Substitutions in an antibody Fv against a lipoyl-binding domain-containing protein

A protein surface that mixes hydrophobic side chains with charged groups and exposed backbone sets an antibody two tasks: covering the nonpolar parts, and compensating each polar group for the water it loses. The site considered here, formed by strands and loops of a lipoyl-binding domain-containing protein from Bacillaceae, posed both. None of these antibodies was made or assayed; their structures and binding effects are all predictions.

Target sequence: MTALVENSASPCYAISTKIQKVTSPYYGIVEKILVESTSHIYEWEPLFLIKTLTGEYKTVAVAVSGYITSLEVKQGDLVHFNTPLALLQDDLLVTGSD

Starting Fv: VH: QVQLQQSGPRLVRPSQTLSLTCAISGDSVSNSFILWSWIRQSPSRGLEWLGRTLDGTPEYNKYAVSVESRITVNPDTSRNQFTLQLNSVTPEDTALYYCARQLYSEEVPDIIDYWGQGTLVTVSS VL: QSALTQPASVSGSPGQSITISCTGTSSDLGLYEGVHWYQQHPDKAPKVLLYEVSKRASGVSSRFSGSKSGNTASLTISGLQAEDQADYHCQSYTRGSRLVFGGGTKLTVL

Co-folded model of the target and the binder:
């Protein structure tokens, strides 16, 4: 499970943008990046494949949907617990009147 | 015990390729999460990490930005060694070159625990 | 172009304490928690002294201690001894699992 960085939302007449960091829950190496910059992702969609210290291949996914706004790693990068992998713009609905 | 034995020429002319070899005993170039690195040292720049190979898998290689256009580090699992190639050298590449083992684990991340004997490479005409 | 700055030299007398600083930027020391220190005697390869800011490598005396605040890490040697005369190097890393060293500090024990 990755760490969350959240900006607070405004009242009901504003569009709220929530930027989250997708971070590594593993020590290991980035084996594969499964998404592209600007991709829309769905809840629990695999985003990264990490080769862990035991040689197992684990996926990184998050509990929210949204758009990848940047990729912070490439294949071959070493990662630690909480190393940033990507930035994600959360899917937010416009609230308020129309 | 782990030992790293370096070999290669000590004099290289400008514009040529510097090639050094590091032979490993007591460990394997393909061991999981052991990084095999090249580091150089000069009076003007101190220690300078150049790059590394990992798991005997060249696709995982990483290089210092300052040399990434000119450097290749190659693992050789059959001979249990790894090499440095640095293309288009200039006198600024004159340095004492070390190969090194870099650990990666939760307990002791990213330290360099074994170094080769060092090879002083002079780049001059 | 080292991203980490160390004083070129420091000196002290036996029994004194000295501190060697290592200053980086928000992209290395300020971003990553880990910093490592290496001791290098003349004509020898460097040897790990401290890792992860303050953890001592096996066999390293408790006279060696480390700390970090913001963009600056410090190595402190208490009870200075003649054999402590050496070069000291700090190391951190940047994005993409690249390593960066300080310029090194020559410690002279007078």
């Amino acid at each position: 499970m990755t760490a969350l960085v959240e900006n607070s939302a405004s009242p009901c007449y504003a569009i709220s943008t929530k930027i989250q960091k997708v971070t590594s829950p593993y020590y290991g190496i980035v084996e594969k990046i499964l998404v592209e910059s600007t991709s829309h992702i769905y809840e629990w969609e695999p985003l990264f494949l990490i080769k862990t210290l035991t040689g197992e291949y684990k996926t990184v996914a998050v509990a929210v949907s949204g758009y990848i706004t940047s990729l912070e790693v490439k294949q071959g990068d070493l990662v630690h617990f909480n190393t940033p992998l990507a930035l994600l713009q959360d899917d937010l609905l416009v609230t308020g009147s129309d | 015990q782990v030992q790293l034995q370096q070999s290669g020429p000590r004099l290289v002319r400008p514009s040529q390729t510097l090639s050094l070899t590091c032979a490993i005993s007591g460990d394997s170039v393909s061991n999981s999460f052991i990084l095999w690195s090249w580091i150089r040292q000069s009076p003007s720049r101190g220690l300078e990490w150049l790059g590394r190979t990992l798991d005997g898998t060249p696709e995982y290689n990483k290089y210092a930005v300052s040399v990434e256009s000119r450097i290749t580090v190659n693992p050789d699992t059959s001979r249990n060694q790894f090499t440095l190639q640095l293309n288009s050298v200039t006198p600024e590449d004159t340095a004492l070159y070390y190969c090194a083992r870099q650990l990666y684990s939760e307990e002791v991340p990213d330290i360099i625990d074994y170094w080769g004997q060092g090879t002083l490479v002079t780049v001059s005409s | 172009q080292s991203a980490l700055t160390q004083p070129a030299s420091v000196s002290g007398s036996p029994g004194q304490s000295i501190t060697i600083s290592c200053t980086g930027t928000s992209s290395d020391l300020g971003l990553y928690e880990g910093v490592h220190w290496y001791q290098q005697h003349p004509d020898k390869a460097p040897k790990v002294l401290l890792y992860e800011v303050s953890k001592r490598a096996s066999g390293v005396s408790s006279r060696f201690s480390g700390s970090k605040s913001g963009n600056t890490a410090s190595l402190t040697i208490s009870g200075l001894q003649a054999e402590d005369q050496a070069d000291y190097h700090c190391q951190s890393y940047t994005r993409g699992s690249r390593l960066v060293f300080g310029g090194g500090t020559k410690l002279t024990v007078l």

Numbering runs sequentially along each chain and follows no antibody scheme. Antibody residues are labelled heavy or light, and all other numbered residues belong to the target.

In the starting model, heavy Phe33 lay against Gly28, Ile29, Thr52 and Leu53, while heavy Tyr104 covered Tyr27, Leu53, Leu78 and His80. Salt bridges joined heavy Asp55 to Lys51, heavy Lys62 to Asp77, and light Arg95 to Glu72. Each round was built on, and compared with, the parent sequence, meaning the best design up to that point.

Round 1. Heavy F33T and heavy L54D were together predicted to destabilize the complex, and the parent sequence was kept. The variant could not be placed reliably on the target. Both original side chains had touched Ile29, so shrinking the CDR-H1 ring and adding a charge in CDR-H2 plausibly spoiled a hydrophobic patch.

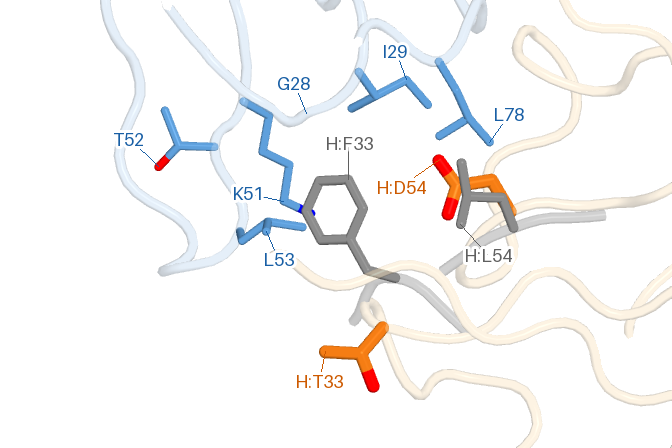
Heavy F33T and L54D are overlaid on the parent pose near target Ile29 and Leu53, with old side chains gray, new ones orange and target residues blue. In every panel, a dashed line is a polar contact in that particular model; the description keeps to bonds found in a majority of the models.

Round 2. With heavy L54Y, heavy Y104P and light Y93D, predicted binding was much weaker, and the set was discarded. In the parent sequence, heavy Leu54 met Ile29, light Tyr93 grazed His80, and heavy Tyr104 supplemented its packing with a hydrogen bond to the Val79 backbone. No dependable structure emerged to show which change mattered.

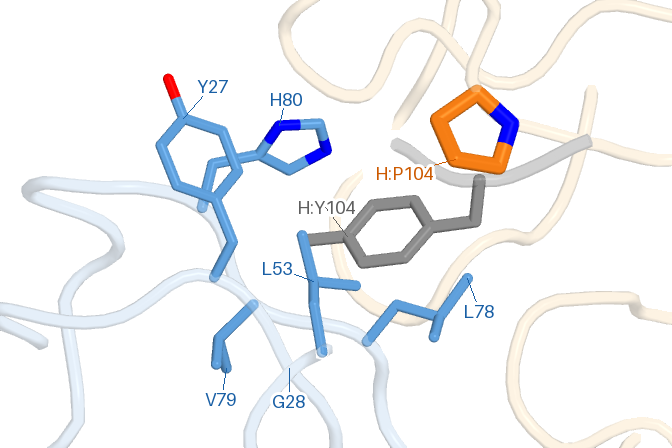
Heavy Y104P is overlaid on the parent pose beside target Tyr27, Val79 and His80.

Round 3. Heavy L35P and light S97R were predicted to stabilize the complex, and both were carried forward. The CDR-H1 proline preserved the leucine's contact with Leu78. In CDR-L3, the serine had also rested on Leu78, whereas the longer arginine reached His80 and hydrogen-bonded to Thr83. Heavy Leu54 picked up Leu78, and the light Leu31 backbone bonded to Lys21. Such gains apparently outweighed losses that included the salt bridge from heavy Asp55 to Lys51.

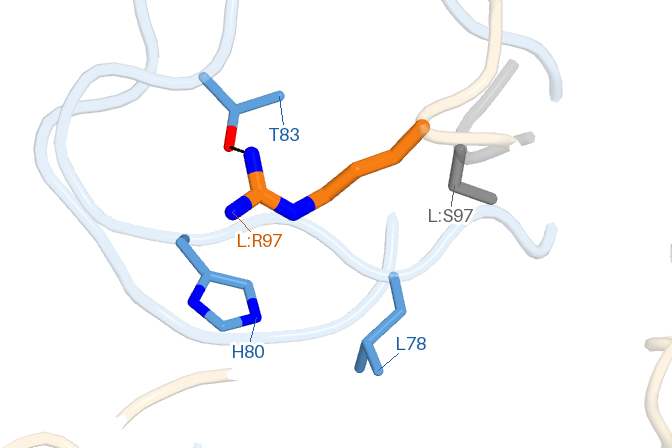
Light S97R is shown near target Leu78, His80 and Thr83, with the old binder laid onto the new pose.

Round 4. A variant carrying heavy Y104D, light L29I and light R97S was predicted to bind worse and was dropped. The aspartate hydrogen-bonded to Tyr27 and His80, but surrendered the tyrosine's contact with Leu53 and its bonds to the target backbone. The restored serine touched Asp77 and lacked the arginine's bond to Thr83. Light position 29 made no lasting contact in either form. New hydrogen bonds were thus no guarantee of a better design.

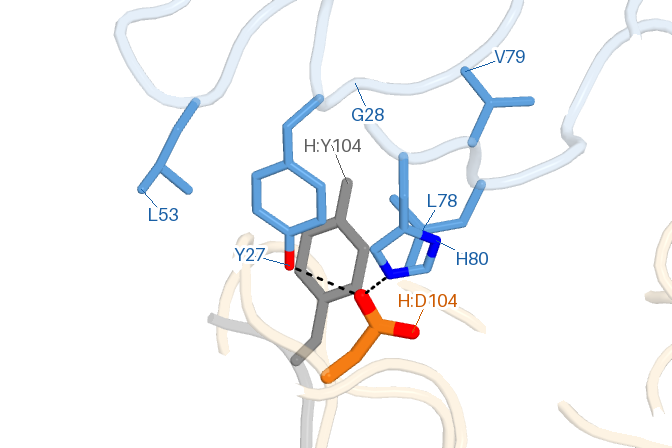
Heavy Y104D appears among target Tyr27, Leu53, Leu78 and His80.

Round 5. Heavy Y104P alone gave stronger predicted binding and entered the parent sequence. The proline only brushed Tyr27, giving up the tyrosine's broad packing and hydrogen bonds. Meanwhile heavy Phe33 gained Tyr27 and Thr52, and heavy Lys62 settled against Asp77. Proline restricts the backbone, so it may have shaped CDR-H3 in a way that let other residues fit more closely. Its presence in the discarded set of round 2 showed how little a combination says about each member.

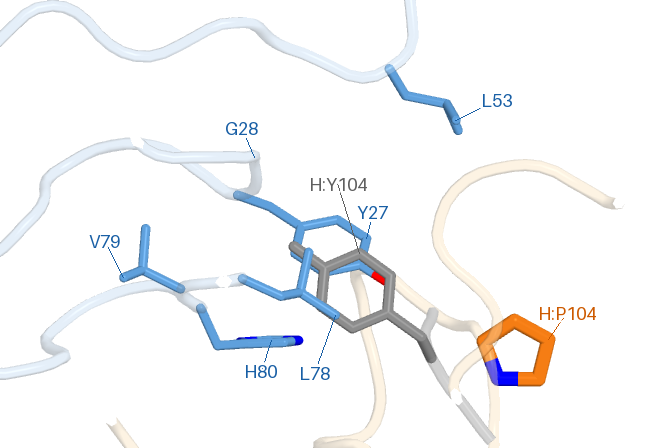
Heavy Y104P is drawn with target Tyr27, Gly28, Leu53 and Val79.

Round 6. Heavy L54Y was predicted to destabilize the complex, so the leucine stayed. The tyrosine kept the contacts with Ile29 and Leu78 and added hydrogen bonds to the Gly76 and Leu78 backbone, but heavy Lys62 lost its packing against Asp77. The larger ring may have crowded this region, or the new bonds may not have repaid the cost of stripping water from the hydroxyl.

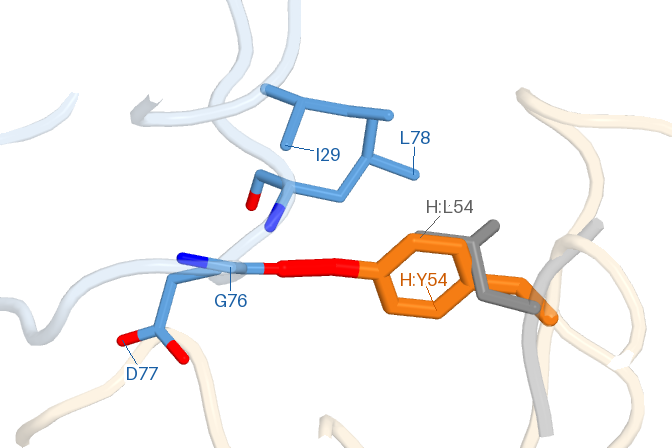
Heavy L54Y sits beside target Ile29, Gly76, Asp77 and Leu78.

Round 7. Pairing heavy S32F with heavy E106W made predicted binding far weaker, and neither was retained. Heavy Ser32 had lain at the edge of Leu53, while heavy Glu106 had rested against Tyr27 and Phe81, its backbone bonded to His80. Bulky rings may not have fitted, although the modelled complex was too uncertain to confirm this.

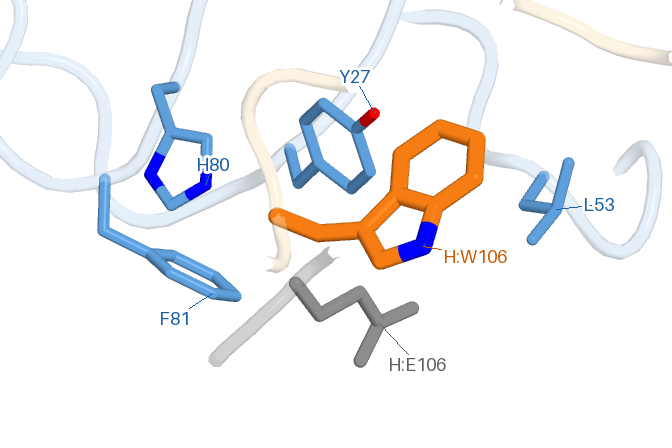
Heavy E106W is overlaid on the parent pose near target Tyr27, His80 and Phe81.

Round 8. The combination of heavy E107D, light L29I and light G96Y was predicted to bind better and became the parent sequence. Light Tyr96 kept the glycine's backbone-to-backbone hydrogen bond with Glu72 and added packing along Glu72, Val73 and Lys74. Light Tyr32 gained a hydrogen bond to Glu72, and light Arg97 shifted toward Val73 and Asp77, losing its His80 contact and Thr83 bond. The added ring was the likeliest contributor, since the other two positions had no stable target contact, but it was never tried alone.

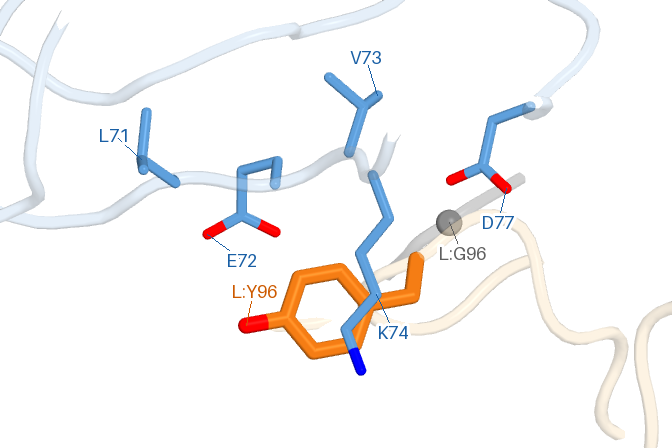
Light G96Y is shown alongside target Glu72, Val73 and Lys74.

Round 9. Heavy L54Y, heavy D55N and light R95Y were predicted to destabilize the complex severely and were set aside. No trustworthy binding geometry was found. Light Arg95 had bonded to the Leu71 backbone and lain against Glu72, a natural neighbor for a positive charge, while heavy Asp55 had scarcely reached Ile29. Losing the arginine may have compounded the penalty already seen for heavy L54Y.

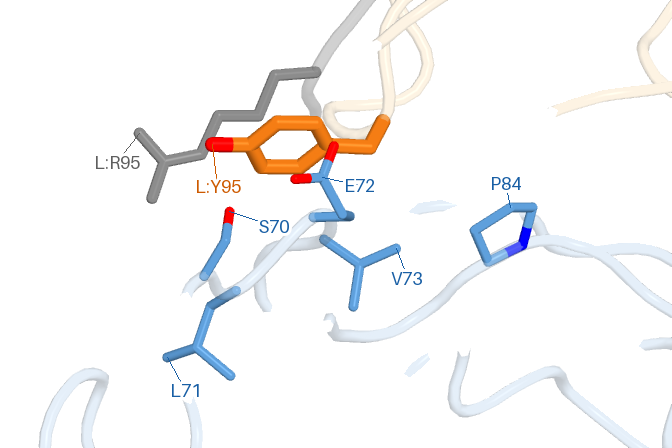
Light R95Y is overlaid on the parent pose beside target Leu71 and Glu72.

Round 10. Predicted binding was much weaker after heavy F33V and light L31K, so the parent sequence stood. Heavy Phe33 had by then spanned Tyr27, Gly28, Ile29, Thr52, Leu53 and Leu78, an area valine could hardly cover. Light Leu31 had nestled against Lys21, Glu72 and Pro84, where a lysine would trade nonpolar packing for a charge. Both explanations were inferences, because the variant's placement was unresolved.

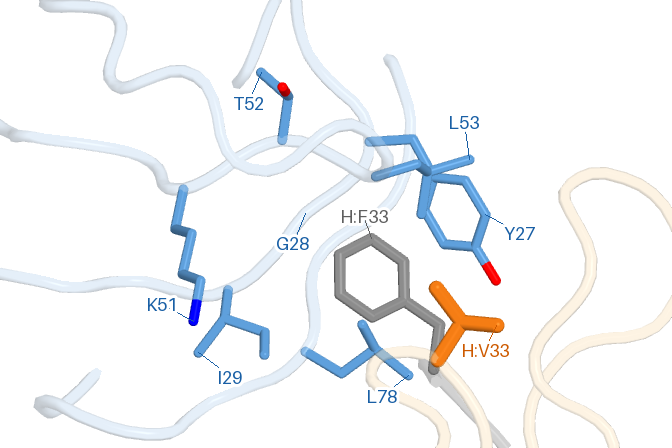
Heavy F33V appears with target Tyr27, Ile29, Thr52, Leu53 and Leu78.

Round 11. The Fv bearing heavy F33V, heavy R52H and heavy L54E was predicted to bind far worse and was rejected. It had no well-defined position on the target. Heavy Arg52 had only skimmed Gly76, Asp77 and Leu78. The other substitutions resembled those of round 1, removing the aromatic ring and putting an acid next to Ile29 and Leu78, probably a poor match for those nonpolar side chains.

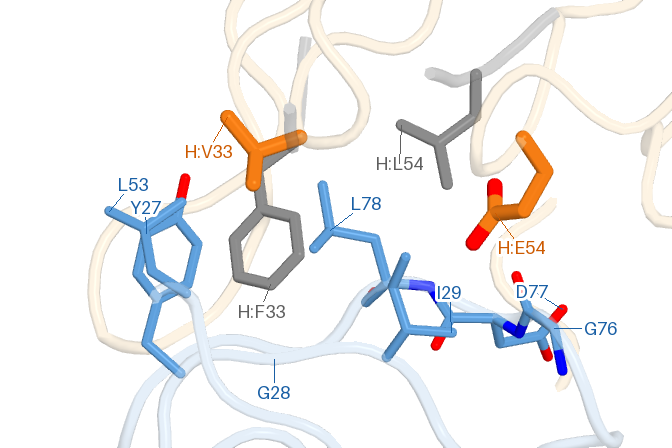
Heavy F33V and L54E are overlaid on the parent pose near target Ile29, Leu53 and Leu78.

Round 12. The single substitution heavy D110S was predicted to destabilize the complex greatly, and the aspartate was kept. It had made only glancing contact with His80, and the serine made no steady contact. Elsewhere, heavy Glu106 lost Phe81 and light Tyr32 lost its bond to Glu72. These small changes did not explain so large an effect; the aspartate may have supported the conformation of CDR-H3.

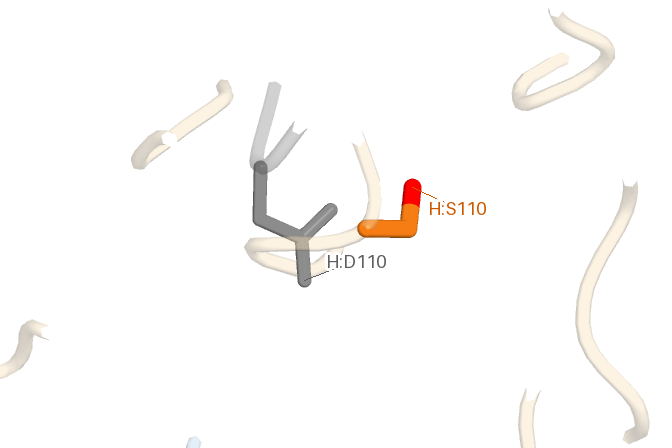
Heavy D110S is shown with the old binder laid onto the new pose and no target residue near enough to draw.

Round 13. Heavy L54G with heavy E106I led to far weaker predicted binding, and both were abandoned. Glycine removed the side chain that had covered Ile29 and Leu78, while isoleucine put a branched, nonpolar group where glutamate had met Tyr27 and Phe81. Either could have been costly, and the model was too unsure of the pose to distinguish them.

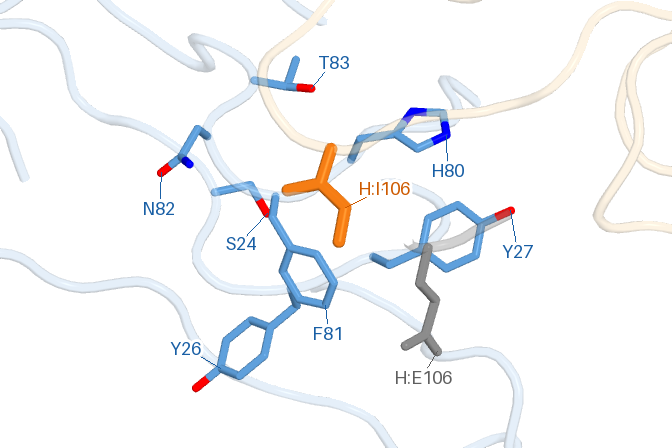
Heavy E106I is overlaid on the parent pose among target Tyr27, His80 and Phe81.

Round 14. Heavy E59Q left predicted binding essentially unchanged and was not adopted. Neither side chain at this CDR-H2 position engaged the target consistently, which probably explained why removing the charge mattered so little.

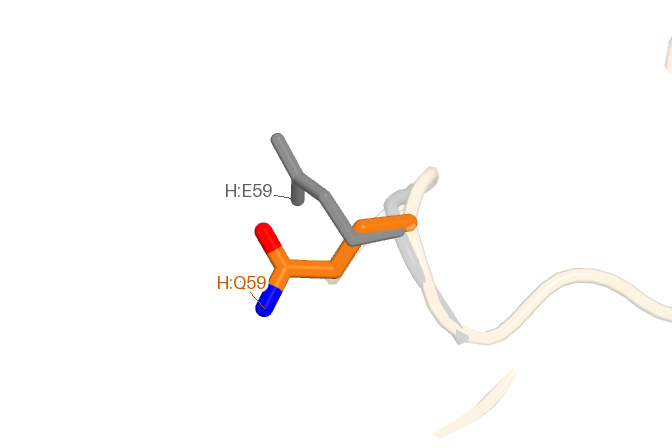
Heavy E59Q is drawn without target residues, as none lies close enough.

Round 15. Together, heavy P35F, light T94A and light R97S were predicted to weaken binding sharply, and none was kept. Light Arg97 had touched Val73, Asp77 and Thr83 and bonded to the Leu78 backbone, a reach serine could not match. Phenylalanine may also have been too large where heavy Pro35 met Leu78. Light Thr94 had no regular target partner. Without a credible pose, the cause remained open.

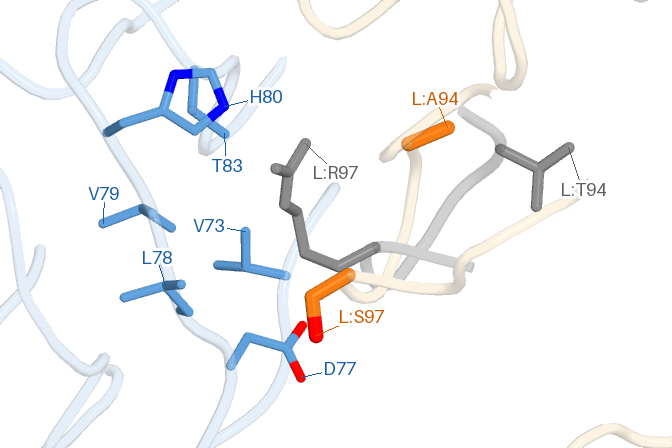
Light R97S and T94A appear with target Val73, Asp77, Leu78 and Thr83.

Round 16. A design with heavy E106M and light L31Y was predicted to bind much worse and went no further. Its contacts could not be assigned reliably. Methionine removed the charge beside Tyr27 and Phe81, and tyrosine enlarged a side chain already fitted against Lys21, Glu72 and Pro84. Every change at either position had fared badly, though always in the company of another substitution.

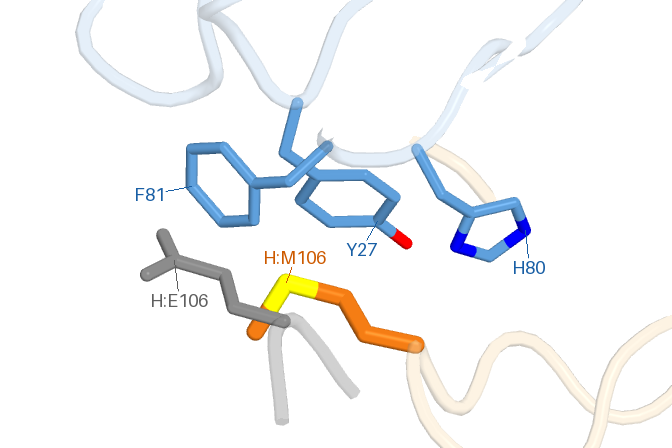
Heavy E106M is shown beside target Tyr27, His80 and Phe81.

Round 17. Heavy P104L, light Y32T and light R97K were predicted to destabilize the complex markedly, leaving the parent sequence in place. The leucine touched more of the target than proline had, reaching Tyr27, Leu78 and His80. However, the threonine lost the tyrosine's bond to Glu72 and its contact with Pro84. The lysine kept Asp77 and Thr83 but lost Val73 and the bond to the Leu78 backbone. The light-chain losses may have dominated, or the proline's influence on loop shape may have been missed.

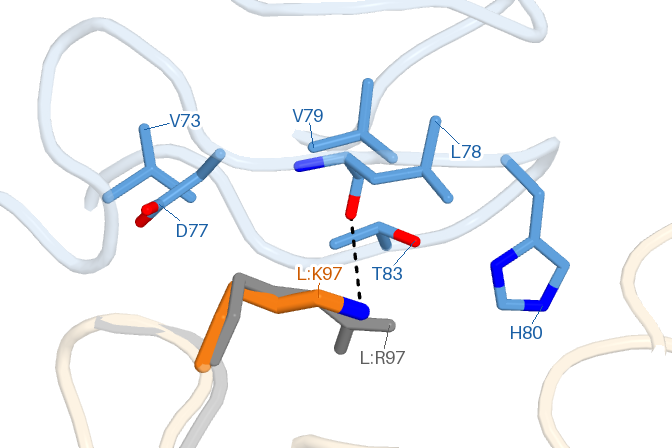
Light R97K is drawn near target Val73, Asp77, Leu78 and Thr83.

Round 18. With heavy Q102E and heavy P109R, predicted binding was stronger, and both were accepted. Heavy Pro109 had just reached His80, while heavy Gln102 and both new residues had no persistent target contact. The contacts therefore did not explain the gain. Effects on CDR-H3 conformation or on longer-range electrostatics were possible.

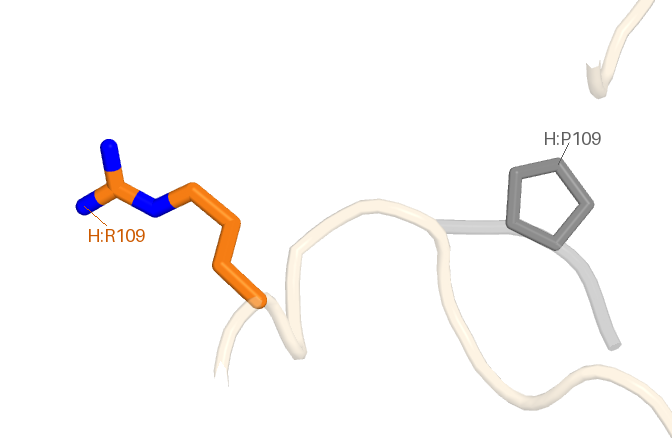
Heavy P109R is shown with the old binder laid onto the new pose and no target residue within drawing range.

The design from round 18 was the best overall, with a confidently modelled interface and far stronger predicted binding than the starting Fv. It carried heavy L35P, Q102E, Y104P, E107D and P109R, together with light L29I, G96Y and S97R.

Final Fv: VH: QVQLQQSGPRLVRPSQTLSLTCAISGDSVSNSFIPWSWIRQSPSRGLEWLGRTLDGTPEYNKYAVSVESRITVNPDTSRNQFTLQLNSVTPEDTALYYCARELPSEDVRDIIDYWGQGTLVTVSS VL: QSALTQPASVSGSPGQSITISCTGTSSDIGLYEGVHWYQQHPDKAPKVLLYEVSKRASGVSSRFSGSKSGNTASLTISGLQAEDQADYHCQSYTRYRRLVFGGGTKLTVL

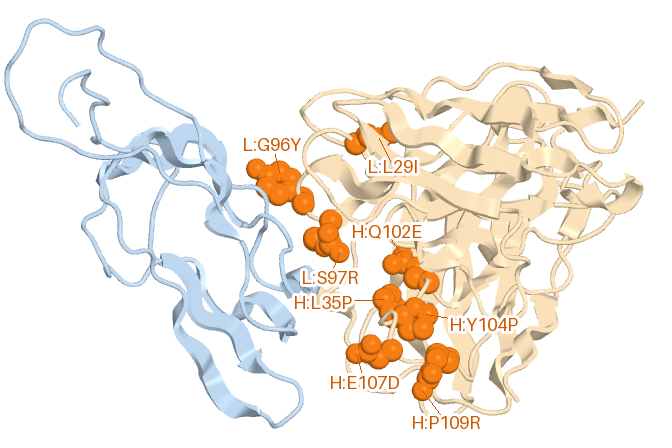
The whole final complex is shown with the target pale blue, the binder pale orange and side chains that differ from the start as orange spheres.

On the heavy chain, the predictions favored hydrophobic cover for the target surface around Ile29 and Leu78. This came from a broad aromatic ring at heavy Phe33, a moderately sized aliphatic side chain at heavy Leu54 and a compact heavy Pro35. Heavy Tyr60 extended the cover toward Gly76, and heavy Lys62 supplied a positive partner for Asp77.

On the light chain, they favored residues that combined packing with hydrogen bonds around Glu72. Light Leu31 and light Tyr32 met both Glu72 and Pro84, light Tyr96 lay along Glu72 to Lys74, and light Arg95 and light Arg97 bonded to the backbone of Leu71 and Leu78, respectively. In CDR-H3, single substitutions supported proline at heavy 104 and aspartate at heavy 110, despite their minimal contact with the target.

The predictions disfavored tyrosine at heavy 54 and serine at heavy 110 individually. On the less certain evidence of combined substitutions, they also argued against small side chains at heavy 33, acids or glycine at heavy 54, and replacing heavy Glu106, light Leu31, light Tyr32 or either CDR-L3 arginine.